# Fitting an antibody Fv to a small phage T4 protein

The binder covered a mostly helical surface on which arginines and lysines lay among aromatic and aliphatic side chains. This surface belonged to the uncharacterized 8.1 kDa protein of the rIIA-Gp60 intergenic region of Enterobacteria phage T4.

Target: MKSYKVNLELFDKAVHREYRIIQRFFDMGEAEEFKTRFKDIRDKIQSDTATKDELLEVAEVIKRNMN

Starting Fv: VH: EVQLVESGGGLVQPGGSLRLSCAASGFTLSDDSNNWVRQAPGKGLEWVGEIGPEDLKGTTHYAESVKGRFTISRDDSKNSLYLQMNSLKTEDTAVYYCARDNLGSRYSEDPEFGMDPWGQGTTVTVSS VL: DIVMTQTPLSLSVTPGQPASISCKSSQSLDDDYGDGGLNWVLQKPGQSPQRLIYEVSNRASGVPDRFSGSGSGTDFTLKISRVEAEDVGVYYCMQDSKQHTFGQGTKLEIK

Structure prediction before any mutation:
Amino acid sequence: MKSYKVNLELFDKAVHREYRIIQRFFDMGEAEEFKTRFKDIRDKIQSDTATKDELLEVAEVIKRNMN
Amino acid sequence: EVQLVESGGGLVQPGGSLRLSCAASGFTLSDDSNNWVRQAPGKGLEWVGEIGPEDLKGTTHYAESVKGRFTISRDDSKNSLYLQMNSLKTEDTAVYYCARDNLGSRYSEDPEFGMDPWGQGTTVTVSS
Amino acid sequence: DIVMTQTPLSLSVTPGQPASISCKSSQSLDDDYGDGGLNWVLQKPGQSPQRLIYEVSNRASGVPDRFSGSGSGTDFTLKISRVEAEDVGVYYCMQDSKQHTFGQGTKLEIK
Repeated sequence: MKSYKVNLELFDKAVHREYRIIQRFFDMGEAEEFKTRFKDIRDKIQSDTATKDELLEVAEVIKRNMN
Repeated sequence: EVQLVESGGGLVQPGGSLRLSCAASGFTLSDDSNNWVRQAPGKGLEWVGEIGPEDLKGTTHYAESVKGRFTISRDDSKNSLYLQMNSLKTEDTAVYYCARDNLGSRYSEDPEFGMDPWGQGTTVTVSS
Repeated sequence: DIVMTQTPLSLSVTPGQPASISCKSSQSLDDDYGDGGLNWVLQKPGQSPQRLIYEVSNRASGVPDRFSGSGSGTDFTLKISRVEAEDVGVYYCMQDSKQHTFGQGTKLEIK
């Protein structure tokens, strides 16, 4: 069961929407790359090891999808 | 209130063409994916095609049954969706609905999915 | 294409009794981020279709809580705990994981 941190909940909602968009409008290869990368970033957020650049990627995905 | 209103249906002979319109109010079409869905008389719902939001450059997809004959477009200045139907066949006879595909609305705290709203439908009859 | 198969295709229910509609997909609709791209749509007599449930189990705004959705993978169910007269119509499942596909519809009637 995922963490109930407010940022992770918002992250999971935004990533879910982005994945659905990539899957439906682009191709499975891009969807799989996105999924793999953002699973890795999610783990780093939970362990407080995400880089500044990775957190900026998260912010852009959230901005794009949760506005 | 959020609404979609279809128009342009009518009677046409096989091989003919028709253009359907769908006017949106209460929301901006280019923020979401938008769909055409049809229902032949006495039959179930059949997806026809979609056009994606503007940030995806309006990418389109079509059901195999209409690919190459139908074209979906959007006019953002009129907040309207169109379905151009060419080379019509009798099996294209149906009520045609437009529907917003709510991709987890970008303006909502809780994203929702699925088709909402639907228009009232416009009837296309393809007959000799 | 993902094929959606509904059973039964027709239901006749006494008011106040429960109803259950099954929907099976030819491919898994699971994803890693949510319950999956399975929706239920209701078309009442003489009306346009309306969204009932999205993402397997989430009721659309204004849908009574006597409607519930469940399932995963390829097997999904819509339940109505107590059927009322206004529930008559045709119920469609619809997948939106890859483009869109509707089931054949289930016509619900009151005895």

Binder residues carry the label VH or VL and are numbered sequentially along each chain, without an antibody numbering scheme. Residues with no chain label are the target's. All structures and outcomes were computed rather than measured, with each substitution judged by how its predicted interface was rated.

In the starting model, VL E55 and VL D96 formed salt bridges with R20, while VH E50 and VH D101 did the same with R24. CDR-H2 lay over F25, CDR-H3 ran past R17, and CDR-L1 reached the patch around H16, Y19 and K35. Each candidate was made from and compared with the reference, the best design up to that point.

## 1. VH F113A/VL H100F

The substitutions VH F113A/VL H100F probably weakened the modelled interaction. VH F113 had rested against H16 and R20, whereas VL H100 only grazed R24. Alanine cannot fill the space of an aromatic ring, but the candidate could not be placed reliably on the target, and neither substitution could be blamed alone. The starting design remained the reference.

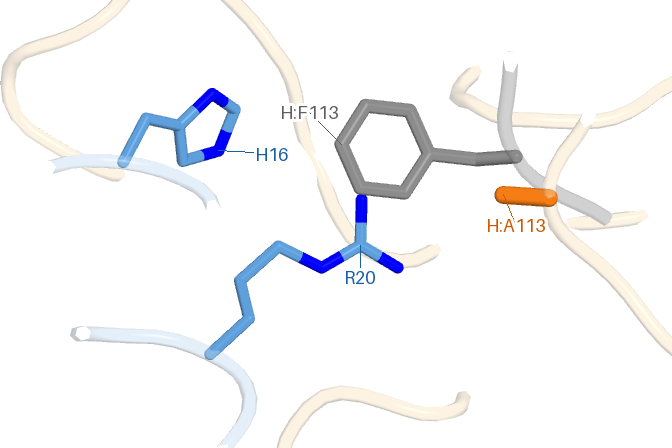
VH F113A beside H16 and R20, with the old side chain in gray, the new one in orange and target residues in blue. Only one of the repeated predictions is pictured each time, with dashes for its possible hydrogen bonds; the text counts only contacts that most of the models share.

## 2. VH R106M

Predicted affinity decreased with VH R106M. The CDR-H3 arginine had leaned on R17 despite their like charges, and its backbone had hydrogen-bonded to that of N67. Methionine removed the charge, but its contacts were too uncertain to explain the loss. The arginine stayed.

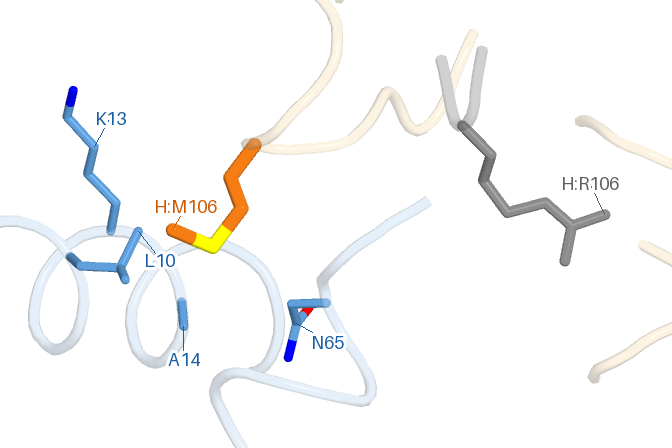
VH R106M with L10, K13, A14 and N65, the old binder superimposed on the new pose.

## 3. VL D96Y

VL D96Y was predicted to diminish binding and was dropped. The aspartate, in CDR-L3, had formed a salt bridge with R20. No dependable pose emerged for the candidate, but exchanging a compact counter-charge for a bulky neutral ring plausibly suited the arginine poorly.

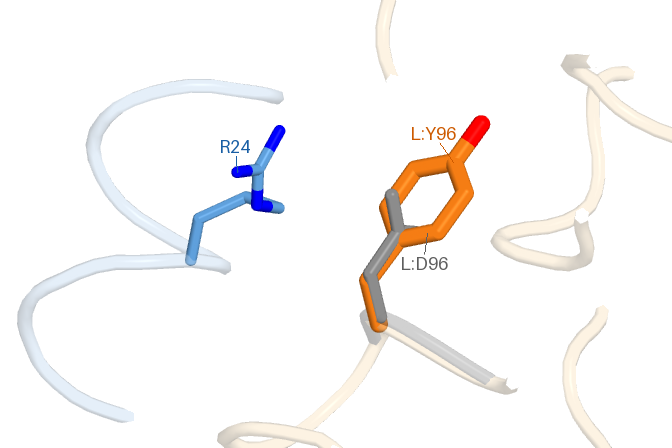
VL D96Y and R24, with the old binder overlaid on the new pose.

## 4. VH T59Y

VH T59Y ranked about level with the reference and was not adopted. In CDR-H2, threonine had only brushed F25, while tyrosine lay against F26. Elsewhere the backbone hydrogen bond from VH G104 to R17 disappeared, which may have offset the added aromatic contact.

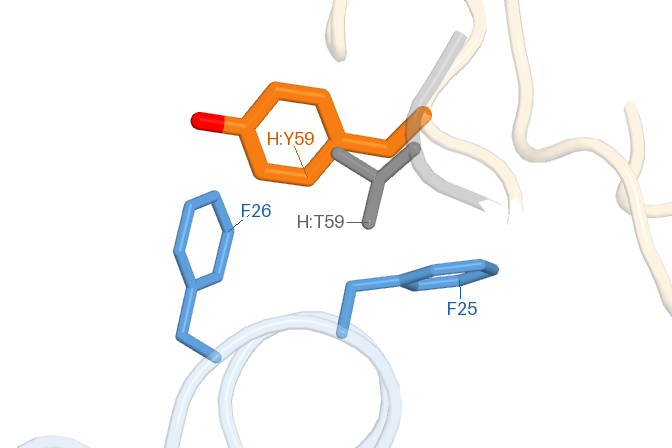
VH T59Y near F25 and F26.

## 5. VH S108D/F113Y

The predicted effect of VH S108D/F113Y, both in CDR-H3, was neutral. The serine had made marginal contact with M66, and the phenylalanine had covered H16 and R20. Tyrosine preserved an aromatic ring, but the pose was too uncertain to show whether it served the same role. The reference was unchanged.

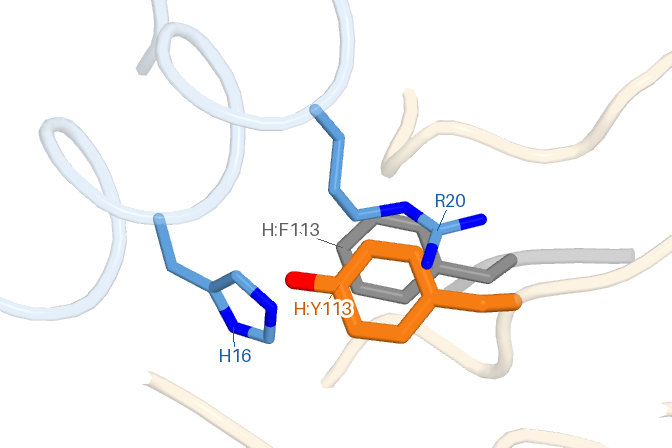
VH F113Y alongside H16 and R20.

## 6. VH Y107T

The modelled interaction became weaker with VH Y107T, so tyrosine was retained. This CDR-H3 residue had scarcely reached N67 at the target's C terminus, and the smaller, branched threonine could not be positioned with confidence. The contacts left the loss unexplained.

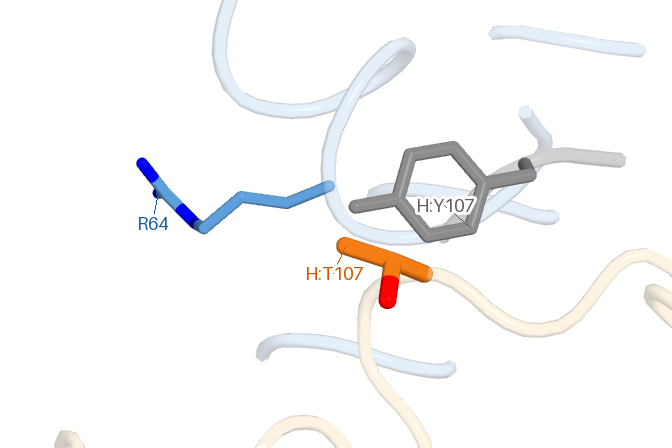
VH Y107T and R64, with the old binder aligned to the new pose.

## 7. VL S97D/H100P

VL S97D/H100P was predicted to boost binding and became the reference. In CDR-L3, serine had skimmed Q23 and R24, and histidine had hardly met R24. The new aspartate formed a salt bridge with R20 and lay against Q23, while proline packed against R24.

Another carboxylate suited the positive charge of R20, and proline may have steadied the loop, although the pair's contributions were not separated here. Farther away, VL Y33 gained hydrogen bonds to the backbone of K35 and K39, and VH R106 lost its backbone bond to N67.

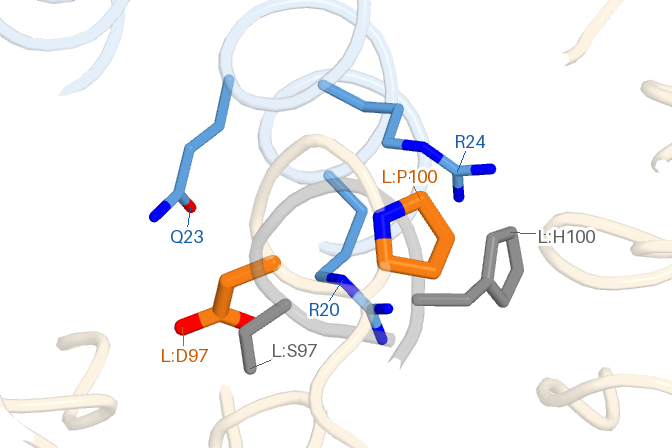
VL S97D/H100P with R20, Q23 and R24.

## 8. VL Y33F

Predicted affinity increased slightly with VL Y33F, which was carried forward. In the reference, this CDR-L1 tyrosine had touched V15 and H16 and hydrogen-bonded to the backbone of K35 and K39. Phenylalanine gave up those bonds but nestled among V15, H16, Y19, K35, F38 and K39. Aromatic rings and the hydrocarbon stems of lysines offer nonpolar surface, so broader packing may have outweighed the lost hydroxyl.

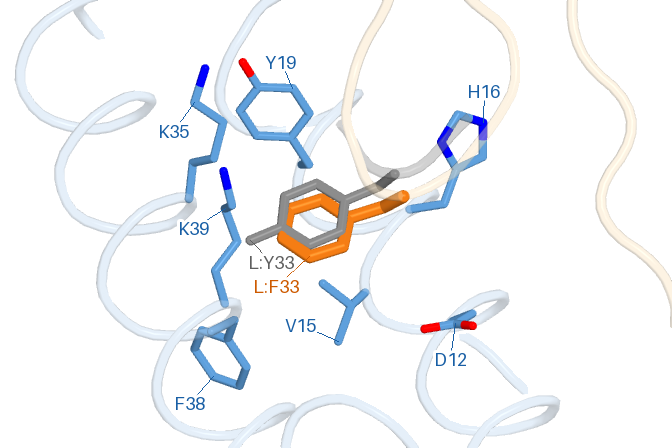
VL Y33F among D12, V15, H16, Y19, K35, F38 and K39.

## 9. VH L103Y

VH L103Y left predicted affinity essentially unchanged. The CDR-H3 leucine had contacted R20, I21, R24 and F25. Tyrosine still packed against R20 and I21, and it added hydrogen bonds to R20 and R24 and a backbone bond to R17. Trading some nonpolar contact for polar bonds appeared to be an even exchange, and leucine stayed.

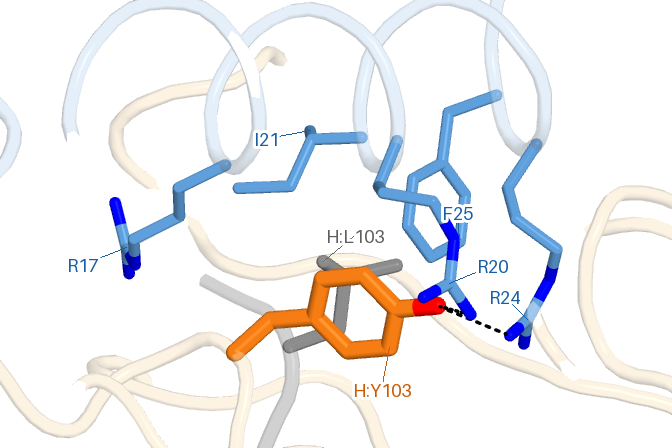
VH L103Y with R17, R20, I21, R24 and F25.

## 10. VL D31W

The candidate bearing VL D31W ranked lower and was set aside. Aspartate in CDR-L1 had hydrogen-bonded to H16 and touched Y19. Tryptophan also bonded to H16 and spread across V15, H16, Y19 and K35, but VL F33 lost its packing with H16 and K35. The large ring may have competed for a patch already occupied, while also removing a negative charge from a basic surface.

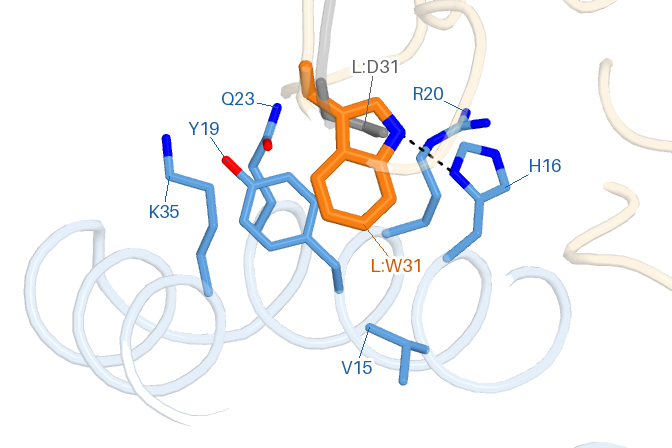
VL D31W amid V15, H16, Y19, R20, Q23 and K35.

## 11. VH S108D

On its own, VH S108D had a slightly positive predicted effect and entered the reference. Serine and aspartate alike made only glancing contact with N67, although neighbouring VH Y107 now packed against that residue. With no new salt bridge to explain it, the gain may have come indirectly from a small adjustment of CDR-H3.

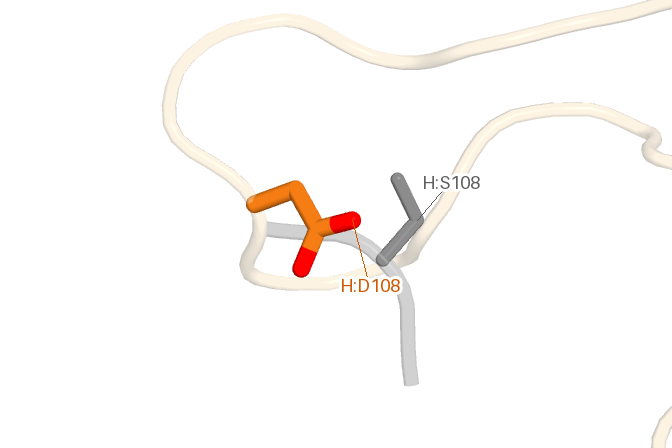
VH S108D with the old binder overlaid on the new pose and no target residue near enough to draw.

## 12. VL Q99S

VL Q99S weakened the modelled interaction and was not kept. Both glutamine and the shorter serine sat in CDR-L3 at the fringe of R24, so local contacts offered no explanation. Among several distant shifts, VH R106 lost a hydrogen bond to the R64 backbone and VL F33 lost contact with F38.

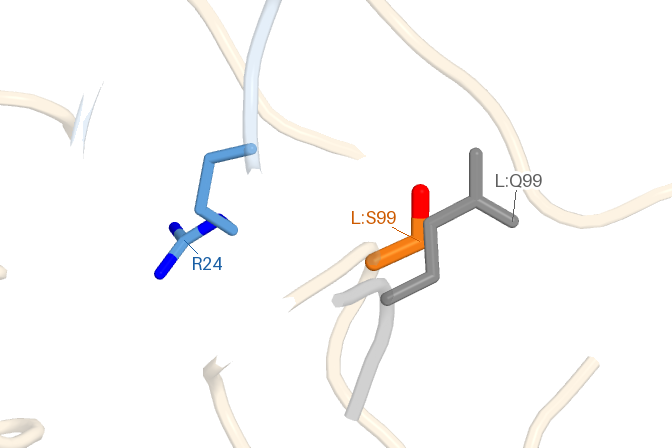
VL Q99S near R24.

## 13. VL Q99D

The predicted effect of VL Q99D was negative. Like glutamine, aspartate only grazed R24, and it formed no salt bridge. The contacts did not account for the decline, but the result showed that adding an acid near an arginine was not sufficient for a gain. Glutamine was retained.

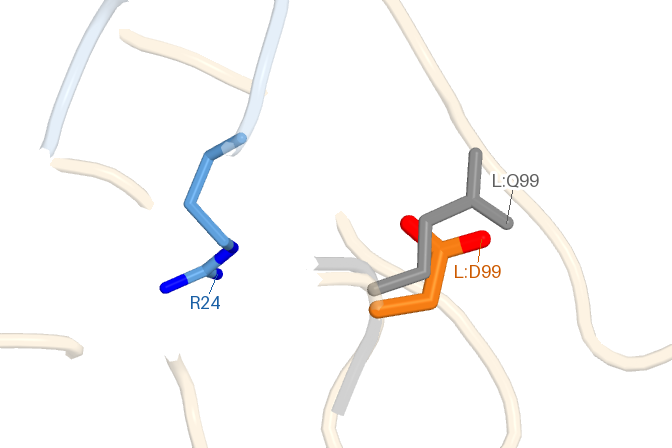
VL Q99D beside R24.

## 14. VH G52F/VL F33Y

Together, VH G52F/VL F33Y decreased predicted affinity, and both were discarded. In CDR-H2, phenylalanine packed against F25, which glycine had hardly reached, but VH H61 lost its own contact there. The restored VL tyrosine kept most of the ring's packing and regained hydrogen bonds to the K35 and K39 backbone. Undoing the earlier small gain probably contributed, and crowding around F25 may have done so too.

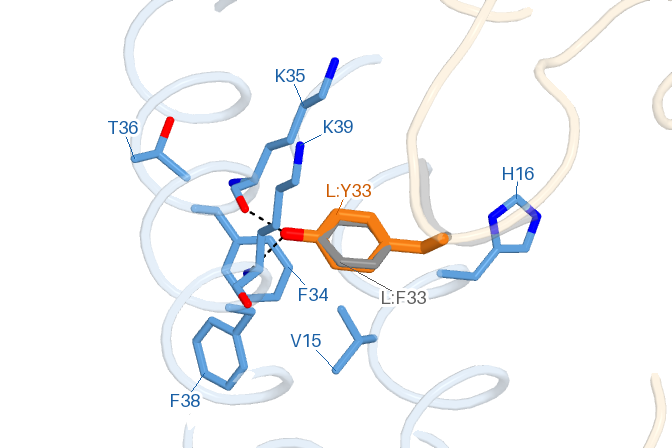
VL F33Y with V15, H16, F34, K35, T36, F38 and K39.

## 15. VH Y107D/VL F33Y

VH Y107D/VL F33Y ranked below the reference, which stood. VH Y107 had lain against M66 and N67, whereas aspartate merely brushed N67. The VL tyrosine again bonded to the backbone of K35 and K39, but its packing shrank to V15 and H16. Reduced packing at either site could have been responsible.

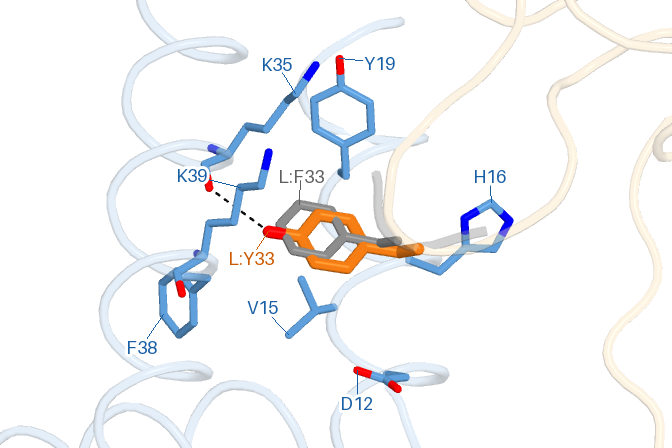
VL F33Y surrounded by D12, V15, H16, Y19, K35, F38 and K39.

## 16. VH L103S

Binding was predicted to diminish with VH L103S, so leucine remained. In the current reference it packed against F25 and made a backbone hydrogen bond to R17. Serine replaced these with a hydrogen bond to R20, and neighbouring CDR-H3 contacts rearranged. Since tyrosine had been tolerated, this position seemed to need a side chain large enough to pack.

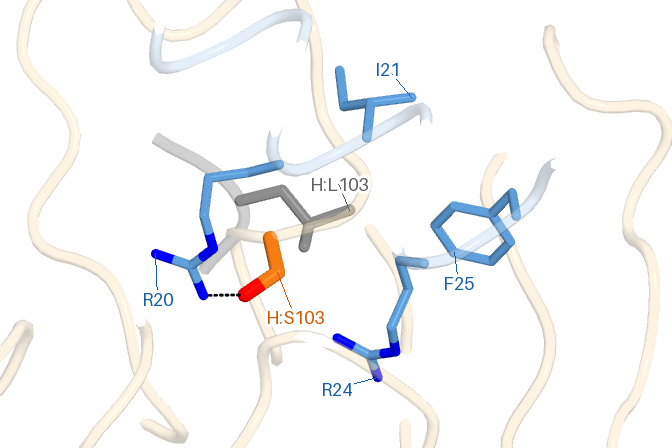
VH L103S near R20, I21, R24 and F25.

## 17. VH G104Y/VL F33V

With VH G104Y/VL F33V, the modelled interaction was about as strong as before. VH G104 had made a backbone hydrogen bond to R17, whereas tyrosine packed against I21 and F25. Valine kept only Y19 and K35 from the patch that VL F33 had covered. A gain at one site may have balanced a loss at the other, but neither was tested alone, and neither was adopted.

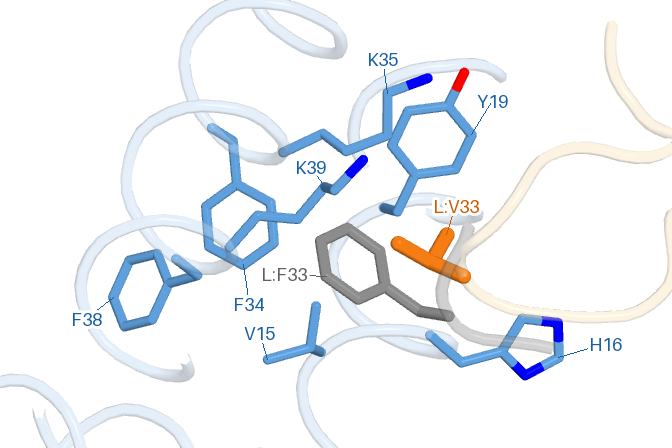
VL F33V with V15, H16, Y19, F34, K35, F38 and K39.

## 18. VH Y107W/VL P100H

VH Y107W/VL P100H had a negative predicted effect and was rejected. Tryptophan kept the tyrosine's contact with N67 but not with M66. Histidine packed against R24, as proline had. A poorer fit at the target's C terminus and a less constrained CDR-L3 were both possible causes.

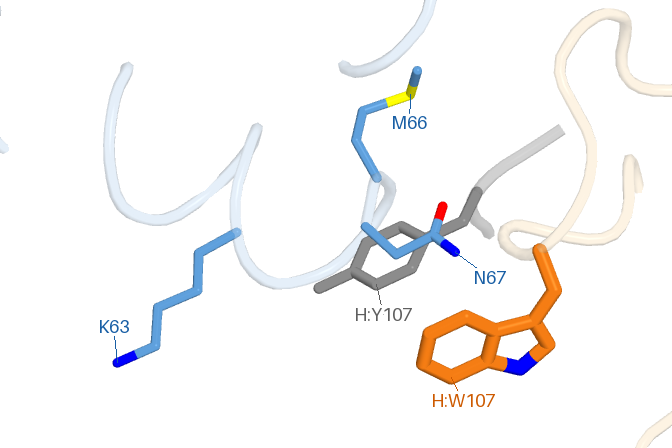
VH Y107W next to K63, M66 and N67.

## 19. VH L56M/VL D31I

Predicted affinity fell with VH L56M/VL D31I, leaving the reference in place. In CDR-H2, methionine touched I21 and F26 where leucine had touched F25 and F26. Isoleucine made no consistent target contact, forfeiting the aspartate's hydrogen bond to H16 and its packing with Y19. This agreed with the preference for aspartate suggested by VL D31W, although methionine may have shared the cost.

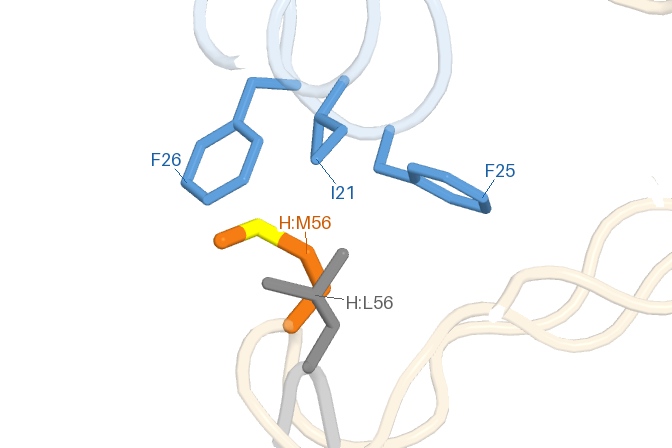
VH L56M beside I21, F25 and F26.

## The resulting design and what the target favors

The best design was candidate 11, which carried VH S108D and VL Y33F/S97D/H100P. It ranked far higher than the starting Fv, and its interface was predicted with moderate confidence.

Final Fv: VH: EVQLVESGGGLVQPGGSLRLSCAASGFTLSDDSNNWVRQAPGKGLEWVGEIGPEDLKGTTHYAESVKGRFTISRDDSKNSLYLQMNSLKTEDTAVYYCARDNLGSRYDEDPEFGMDPWGQGTTVTVSS VL: DIVMTQTPLSLSVTPGQPASISCKSSQSLDDDFGDGGLNWVLQKPGQSPQRLIYEVSNRASGVPDRFSGSGSGTDFTLKISRVEAEDVGVYYCMQDDKQPTFGQGTKLEIK

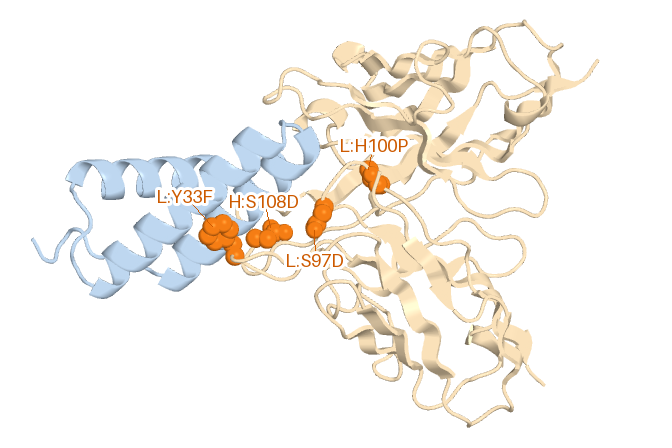
The whole final complex, with the target in pale blue, the binder in pale orange and side chains that differ from the start as orange spheres.

The predictions favored acidic side chains placed to pair directly with the target's basic residues: VL E55, VL D96 and VL D97 with R20, VH E50 and VH D101 with R24, and VL D32 with K39. VL D97 was favored in combination with VL P100, which lay against R24. Several of the other acids were never varied, so their importance rested on modelled contacts alone.

Around these charges, the models favored nonpolar packing. Phenylalanine at VL 33 had a slight edge over tyrosine on the patch containing V15, Y19 and F38, with a small aspartate at VL 31 bonding to H16. VH 103 accepted leucine or tyrosine, while VH P53, VH L56 and VH H61 covered F25. Arginine at VH 106 and tyrosine at VH 107 were preferred along the target's C terminus, with a small benefit from aspartate at VH 108. An aromatic ring at VH 113 probably suited H16 and R20.

The predictions argued against replacing VL D96 or VL D31 with a bulky ring, shrinking VH L103 or VH Y107 to a small polar residue, exchanging VH R106 for methionine, and shortening VL Q99 to serine or aspartate. Added bulk brought no predicted gain where its new contacts came with losses elsewhere in the interface.